Side-chain changes in an antibody Fv modelled against a heavy metal-associated domain

The starting design was an antibody Fv that sat across strands and adjoining loops of its target, a heavy metal-associated domain-containing protein from Comamonadaceae. All structures were computed, and every statement about binding is a prediction drawn from them. Residues are numbered sequentially along each chain, with binder positions labelled heavy or light.

Target: MKSVILKVEGMSCNGCAERIRAGVVAQPGVQNANVSFDQGQARVLYDQQATDESRLVDAVEKLGFRVVSRTAL

Starting design: VH: QVQLVQSGAEVKKPGSSVKVSCKASGGSFRNSIISWVRQAPGQGLEWMGGIYPGLDMANYAQKFQGRVTITADESTSTAYMELSSLRSEDTAVYYCARWVFTPGIKALLYWGRGTLVTVSS VL: DIQMTQSPSTLSASVGDRVTITCRASEGIINYLAWYQQKPGKAPKLLIYKATNLQSGVPSRFSGSRSGTEFTLTISSLQPDDFATYYCQQFLYQPYTFGGGTKVEIK

Structure prediction before any mutation:
């Protein structure tokens, strides 16, 4: 299991945060996602054998948001 | 040496809440996932959600979203599951179980004995 | 949600029989499947993890296999201790769904 923080631009409301959370949790191997509208961040706990940071970034960006940085925890 | 000790059986009325505890001993509480699984009488197993205490990150099956809260207290190595707005169909045995990262076992290896929650008028 | 279709729901067998239990996933789950044994009044016990790996302390008469989205638990020669209910669980996609269970009864 690994954790990553994705810094996300383009969230305009709490509804955007829930869309991101739902889309990320739907990815294979994602244990949990916590998305903060106020901080513009998504915290993701995932199985590195099933997915990786790049695929998580792609999932967020396909929803119409921009990932501007990522920090491994 | 890993043990999960759950709180005792409870009888509740519809509309109330229940909070079940799961005290872990052995291993690292911070670096494990404590999951909650329930089983109605004569029925199968149902995954409810879990928590990673190291980052205080809980997640829930969507079926229970809004009614279940899973928390952890690192000072006592205890996880909690609270289920609100109880209905008769919530009558079940509630298990806590530990997801093991290392040595790469991707399954619920350690289980509590279960806590019977009976919801009746 | 991933549906885990487990069959049969009930199985009658004699000591010494070869027993086969099947779980089929509604979508690909790779090898993210576990098998559990549960006896009445007891918590489930892990038998097989990652579809094919025997958990420490589990008798070698238990084995797991995978063909695509179909997973099989086999007991090569049923023993008296093996009369129980068996469940599969997938853990690739949340919610981590279980199969409906297979009760193995004495014939």
């Amino acid at each position: 299991m690994k954790s990553v923080i994705l810094k996300v631009e383009g969230m305009s409301c709490n509804g955007c945060a829930e869309r991101i959370r739902a889309g990320v949790v739907a990815q294979p191997g994602v244990q949990n996602a916590n998305v903060s509208f106020d901080q513009g961040q998504a915290r993701v706990l995932y199985d590195q054998q099933a997915t990786d940071e790049s695929r998580l970034v792609d999932a967020v960006e396909k929803l119409g948001f921009r990932v501007v940085s990522r920090t491994a925890l | 040496q890993v043990q999960l000790v759950q709180s005792g059986a409870e009888v509740k009325k519809p509309g109330s809440s229940v909070k079940v505890s799961c005290k872990a001993s052995g291993g690292s509480f911070r670096n494990s996932i404590i999951s909650w699984v329930r089983q109605a009488p004569g029925q199968g197993l149902e995954w409810m959600g879990g928590i990673y205490p190291g980052l205080d990150m809980a997640n829930y099956a969507q079926k229970f979203q809004g009614r279940v809260t899973i928390t952890a207290d690192e000072s006592t190595s205890t996880a909690y599951m609270e289920l609100s707005s109880l209905r008769s169909e919530d009558t079940a045995v509630y298990y806590c179980a530990r997801w093991v990262f290392t040595p790469g076992i991707k399954a619920l290896l350690y289980w509590g004995r279960g806590t019977l929650v009976t919801v009746s008028s | 949600d991933i549906q885990m279709t487990q069959s049969p729901s009930t199985l009658s067998a004699s000591v010494g029989d070869r027993v086969t239990i099947t779980c089929r996933a509604s979508e690909g789950i790779i090898n993210y499947l576990a098998w559990y044994q549960q006896k009445p009044g007891k918590a489930p016990k892990l038998l097989i993890y990652k579809a094919t790996n025997l958990q420490s302390g589990v008798p070698s008469r238990f084995s797991g296999s995978r063909s695509g989205t179909e997973f099989t638990l086999t007991i090569s020669s049923l023993q008296p201790d093996d009369f129980a209910t068996y469940y599969c669980q997938q853990f690739l996609y949340q919610p981590y769904t279980f199969g409906g269970g297979t009760k193995v009864e004495i014939k």

Heavy Y52, M57 and N59 of CDR-H2 lay over target strand residues Q31, N32, R43 and L45. In CDR-H3, heavy W99 and F101 covered target M1, and heavy K106 formed a salt bridge with target D47. Light Y32 met target D47 and A50, while CDR-L3 followed the target from Q27 to Q31. This design served as the first lead.

With light L92T, the binder was predicted to bind much less readily. The leucine had packed against target P28 while its backbone hydrogen-bonded to that of G29. Threonine, shorter and more polar, may have covered the proline poorly, but the variant had no reliable pose in which to check this.

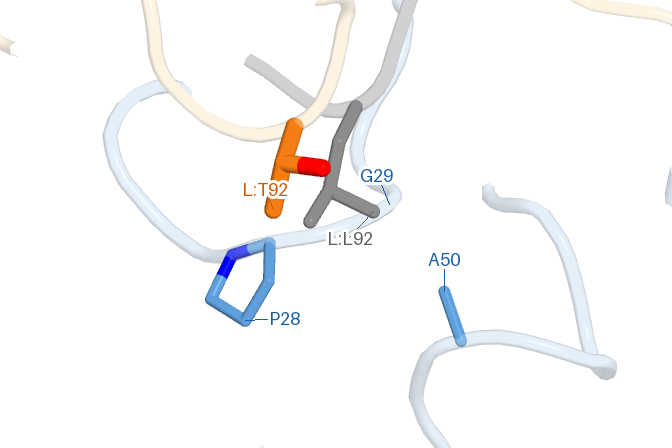
Light L92T near target P28, G29 and A50, with the old side chain gray, the new one orange and target residues blue. In every panel, a dashed line is a polar contact in that particular model; some don't hold up in repeat predictions, and the text doesn't count them.

Given heavy K106N + light Y32N, the model expected greatly diminished binding. The lysine had paired with target D47 and hydrogen-bonded to Q49, and the tyrosine had contacted D47 and A50. No dependable pose emerged. Losing a charge and an aromatic ring together probably left this loop poorly held.

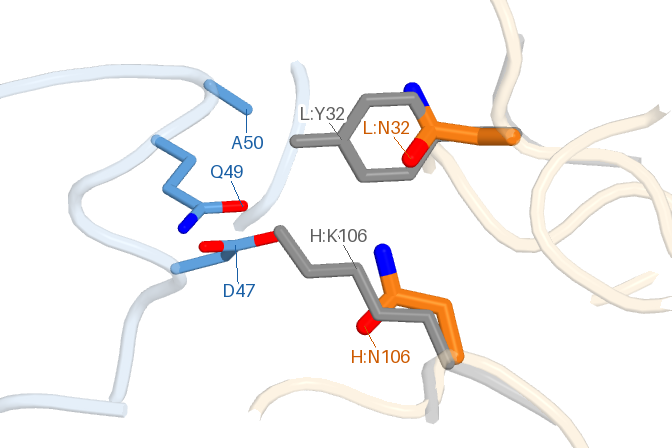
Light Y32N + heavy K106N laid onto the earlier design's pose, with target D47, Q49 and A50.

The heavy N59L + light Q94H variant was predicted to bind about as well as the current lead, which was retained. Leucine gave up a hydrogen bond to the target Q31 backbone but packed against V25 as well as N32. Histidine kept the glutamine's bond to the Q31 backbone and also reached that of V30. Gains and losses may have cancelled.

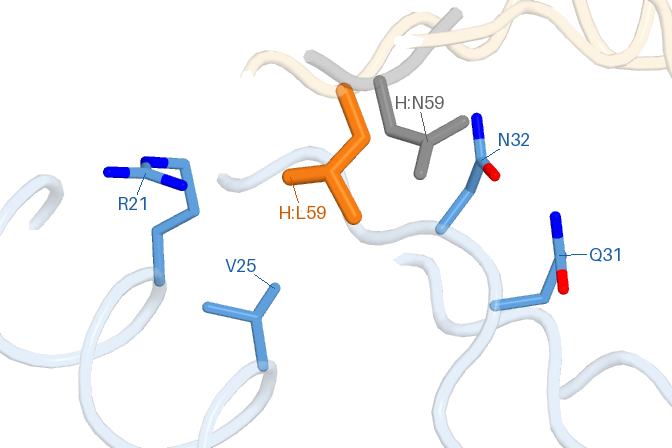
Heavy N59L with target R21, V25, Q31 and N32.

For heavy W99L + F101V, the prediction was enhanced binding, and this design became the current lead. Both aromatic rings had rested on target M1. Valine still did so, whereas leucine only grazed Q31. Light Y32 traded its hydrogen bond with target D47 for bonds to the Q49 and A50 backbone, and heavy N59 and K106 lost theirs to Q31 and Q49, respectively. The smaller side chains may have let the Fv settle differently.

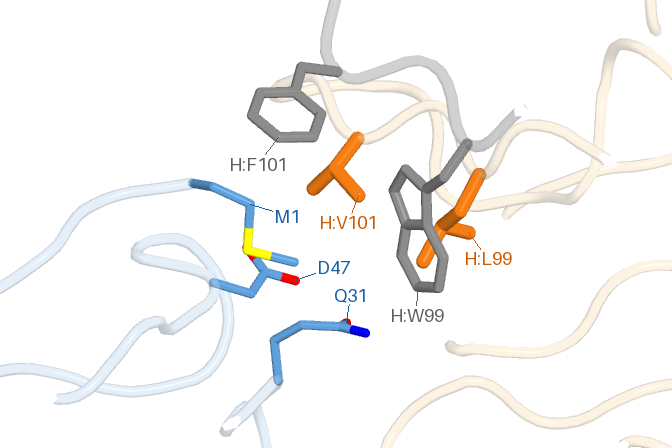
Heavy F101V + W99L with target M1, Q31 and D47.

The affinity of the light I30R variant was estimated to be far higher than that of the current lead, which it replaced. Isoleucine had made no lasting target contact, but arginine hydrogen-bonded to the backbone of target A50, as light Y32 lost its own bond there. Heavy N59 regained its bond to target Q31, and light Y96 packed against that residue. The long hydrogen-bond donor appeared to anchor the edge of the interface.

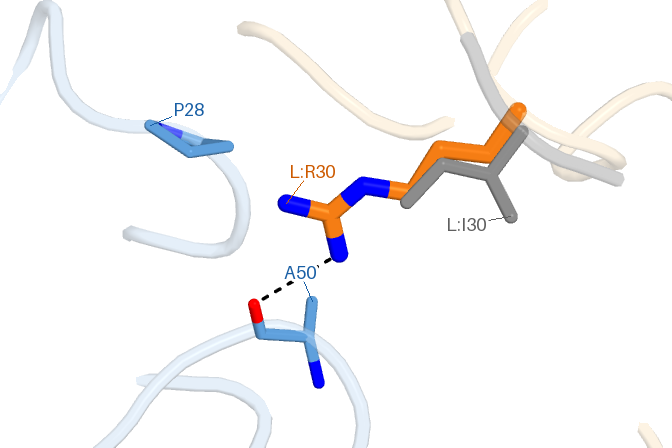
Light I30R with target P28 and A50.

Carrying heavy M57I, the binder was expected to engage the target less readily. Methionine had spread across target N32, A33, N34, R43 and L45. Isoleucine made a backbone hydrogen bond to N32 but packed only against N32 and R43, suggesting that this strand surface suited a longer, flexible side chain.

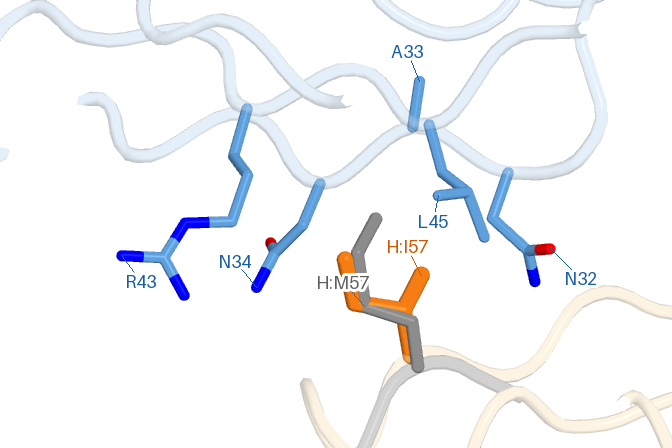
Heavy M57I with target N32, A33, N34, R43 and L45.

With heavy N59Q + V101I, modelled binding was diminished. Asparagine had hydrogen-bonded to the target Q31 backbone and packed against N32, whereas glutamine only brushed them. Isoleucine met target M1 as valine had. The longer amide may have fitted badly, although neither change was tested alone.

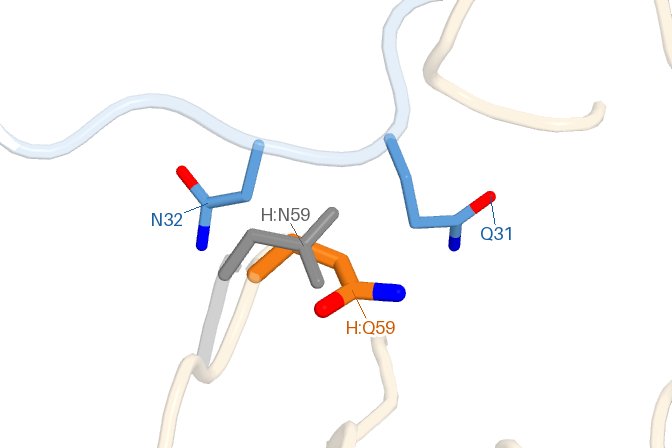
Heavy N59Q with target Q31 and N32.

The heavy Y52F + light Q94T variant was predicted to bind better and became the current lead. Phenylalanine kept the tyrosine's contact with target L45. Threonine replaced the glutamine's hydrogen bonds to target Q31 with packing, and heavy P103 came to rest on target Q49. A snugger nonpolar fit may have outweighed the lost bonds.

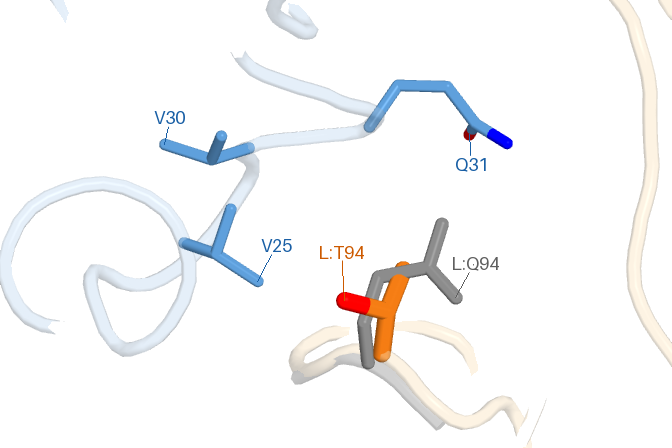
Light Q94T with target V25, V30 and Q31.

Heavy A58L was predicted to reduce binding. The alanine backbone had hydrogen-bonded to target N32, which leucine scarcely reached. Heavy M57 gained contact with target V44, but heavy P103 and light T94 lost their packing on Q49 and Q31. The added bulk probably displaced the loop.

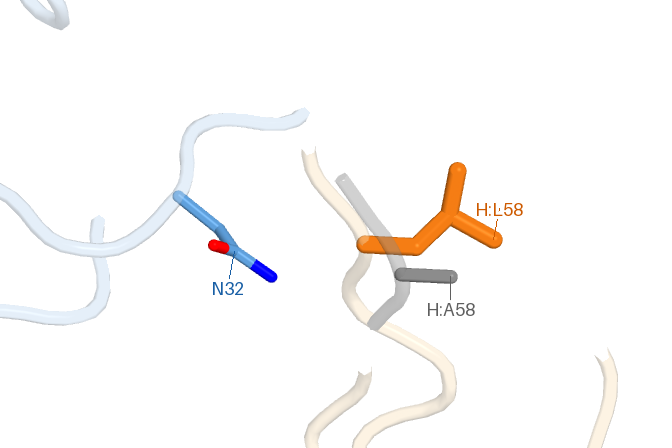
Heavy A58L with target N32.

Estimated affinity for light R30K + L92V was far below that of the current lead. Lysine preserved the hydrogen bond to target A50, and valine preserved the contacts with P28 and G29. Heavy P103 and light T94 again lost their packing, but the contacts did not explain so large a drop.

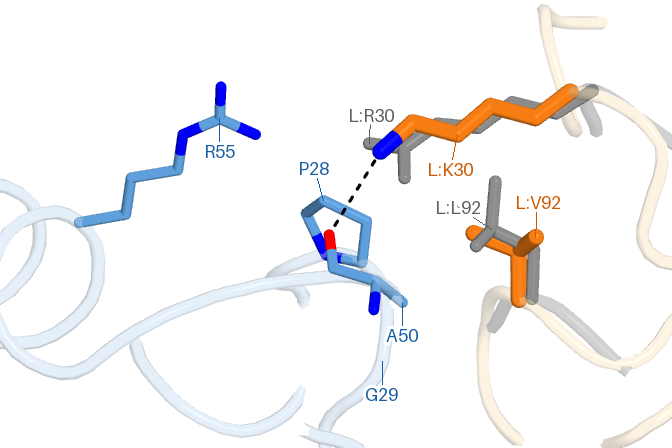
Light L92V + R30K with target P28, G29, A50 and R55.

With light T94S, the binder was predicted to bind less readily. Threonine had packed against target Q31, whereas serine made only glancing contact with V30 and Q31. Because serine keeps the hydroxyl, the missing methyl group was the likely cause.

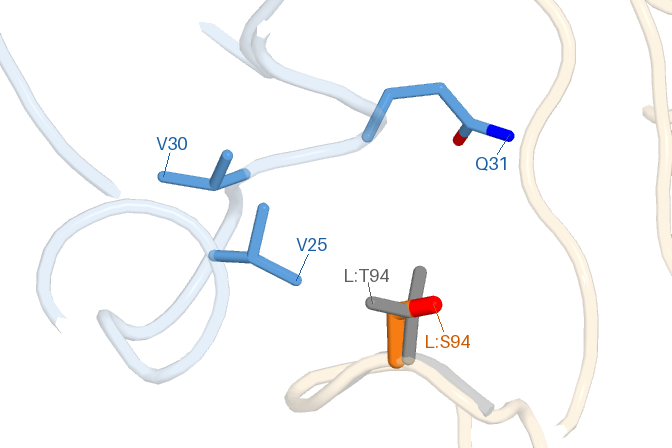
Light T94S with target V25, V30 and Q31.

Given heavy F52L + light Y96R, the model expected much weaker binding. Leucine still met target L45. Arginine, like tyrosine, hydrogen-bonded to target Q31 but did not pack against it. Light T94 shifted from Q31 to target V25 and V30, heavy P103 left Q49, and heavy M57 gained a backbone bond to N32. Loss of either aromatic ring could have been responsible.

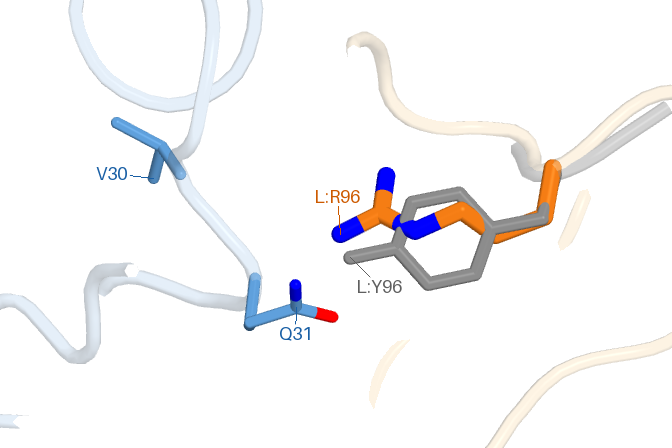
Light Y96R with target V30 and Q31.

The heavy I33D + A58N variant was predicted to bind worse. Aspartate added a hydrogen bond to target Q31 but lost the isoleucine's packing on M1. Asparagine lost the alanine's backbone bond to target N32, which heavy M57 and N59 bonded instead, and heavy P103 and light T94 lost their packing. Placing a charge at a formerly nonpolar contact, or enlarging heavy position 58, may have cost more than the new bonds returned.

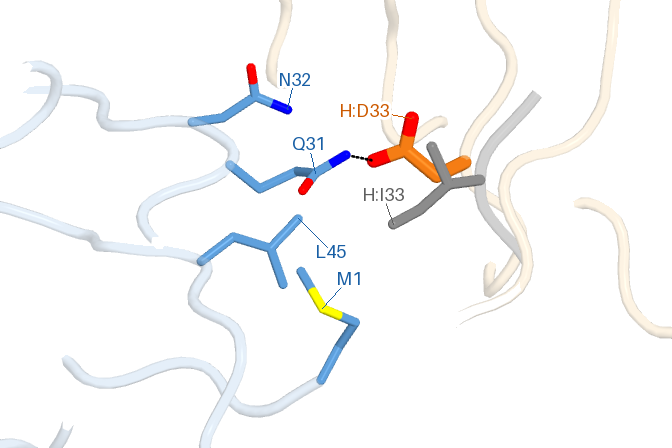
Heavy I33D with target M1, Q31, N32 and L45.

Heavy F52Y + light T94V was predicted to leave binding essentially unchanged, and the current lead was kept. Tyrosine packed on target L45 as phenylalanine had, and valine on Q31 as threonine had. This suggested that shape mattered more than a hydroxyl at either position.

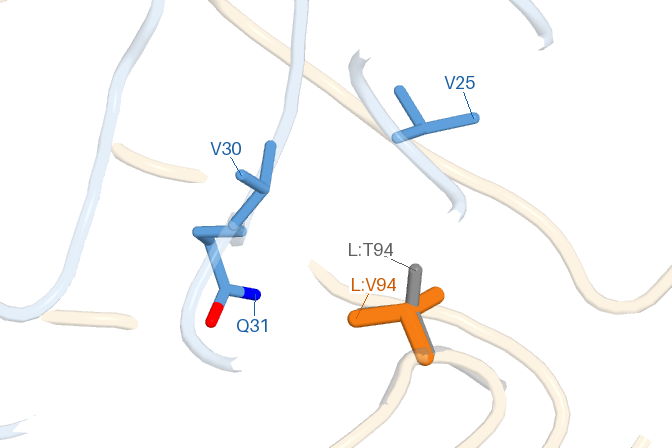
Light T94V with target V25, V30 and Q31.

The affinity of light R30P + L92Y was estimated to be far lower than that of the current lead. The variant could not be placed with confidence. Proline cannot donate the arginine's hydrogen bond to target A50, and tyrosine may have been too large to replace leucine against P28.

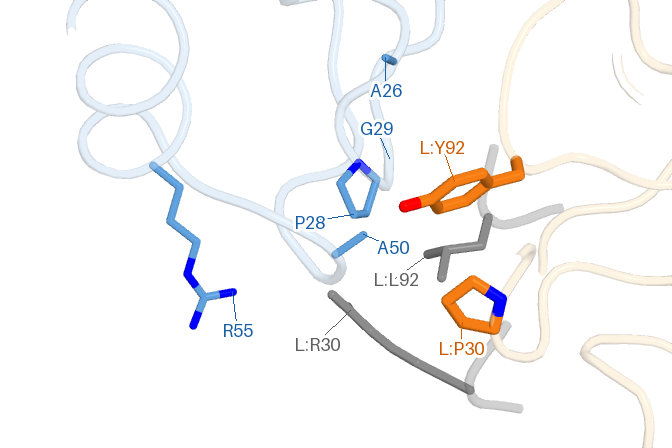
Light L92Y + R30P with target A26, P28, G29, A50 and R55.

The best design overall carried heavy Y52F + W99L + F101V and light I30R + Q94T. It was predicted to bind far better than the starting design, with a confidently modelled interface.

Final design: VH: QVQLVQSGAEVKKPGSSVKVSCKASGGSFRNSIISWVRQAPGQGLEWMGGIFPGLDMANYAQKFQGRVTITADESTSTAYMELSSLRSEDTAVYYCARLVVTPGIKALLYWGRGTLVTVSS VL: DIQMTQSPSTLSASVGDRVTITCRASEGIRNYLAWYQQKPGKAPKLLIYKATNLQSGVPSRFSGSRSGTEFTLTISSLQPDDFATYYCQQFLYTPYTFGGGTKVEIK

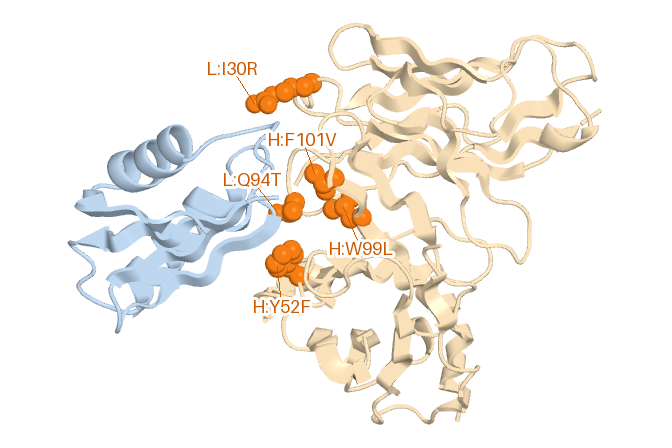
The final complex, with the target pale blue, the binder pale orange and side chains that differ from the start as orange spheres.

The predictions favored close packing around target Q31, from a compact branched residue at light 94 (threonine or valine), together with light Y96 and heavy I33. On the neighbouring strands, they favored flexible methionine at heavy 57, small alanine at heavy 58 and an aromatic ring at heavy 52 over target L45. Target P28 was best served by leucine at light 92. The target loop from D47 to A50 suited heavy K106, light Y32 and arginine at light 30, despite the like charge of target R55 nearby. Near target M1, smaller aliphatic residues at heavy 99 and 101 were jointly preferred to aromatic ones.

The predictions argued against threonine at light 92, serine at light 94, isoleucine at heavy 57 and bulk at heavy 58. Removing the lysine and tyrosine at target D47 was also disfavored, as was aspartate at heavy 33, although those conclusions rested on paired changes. In these models, an added hydrogen bond often failed to make up for lost packing.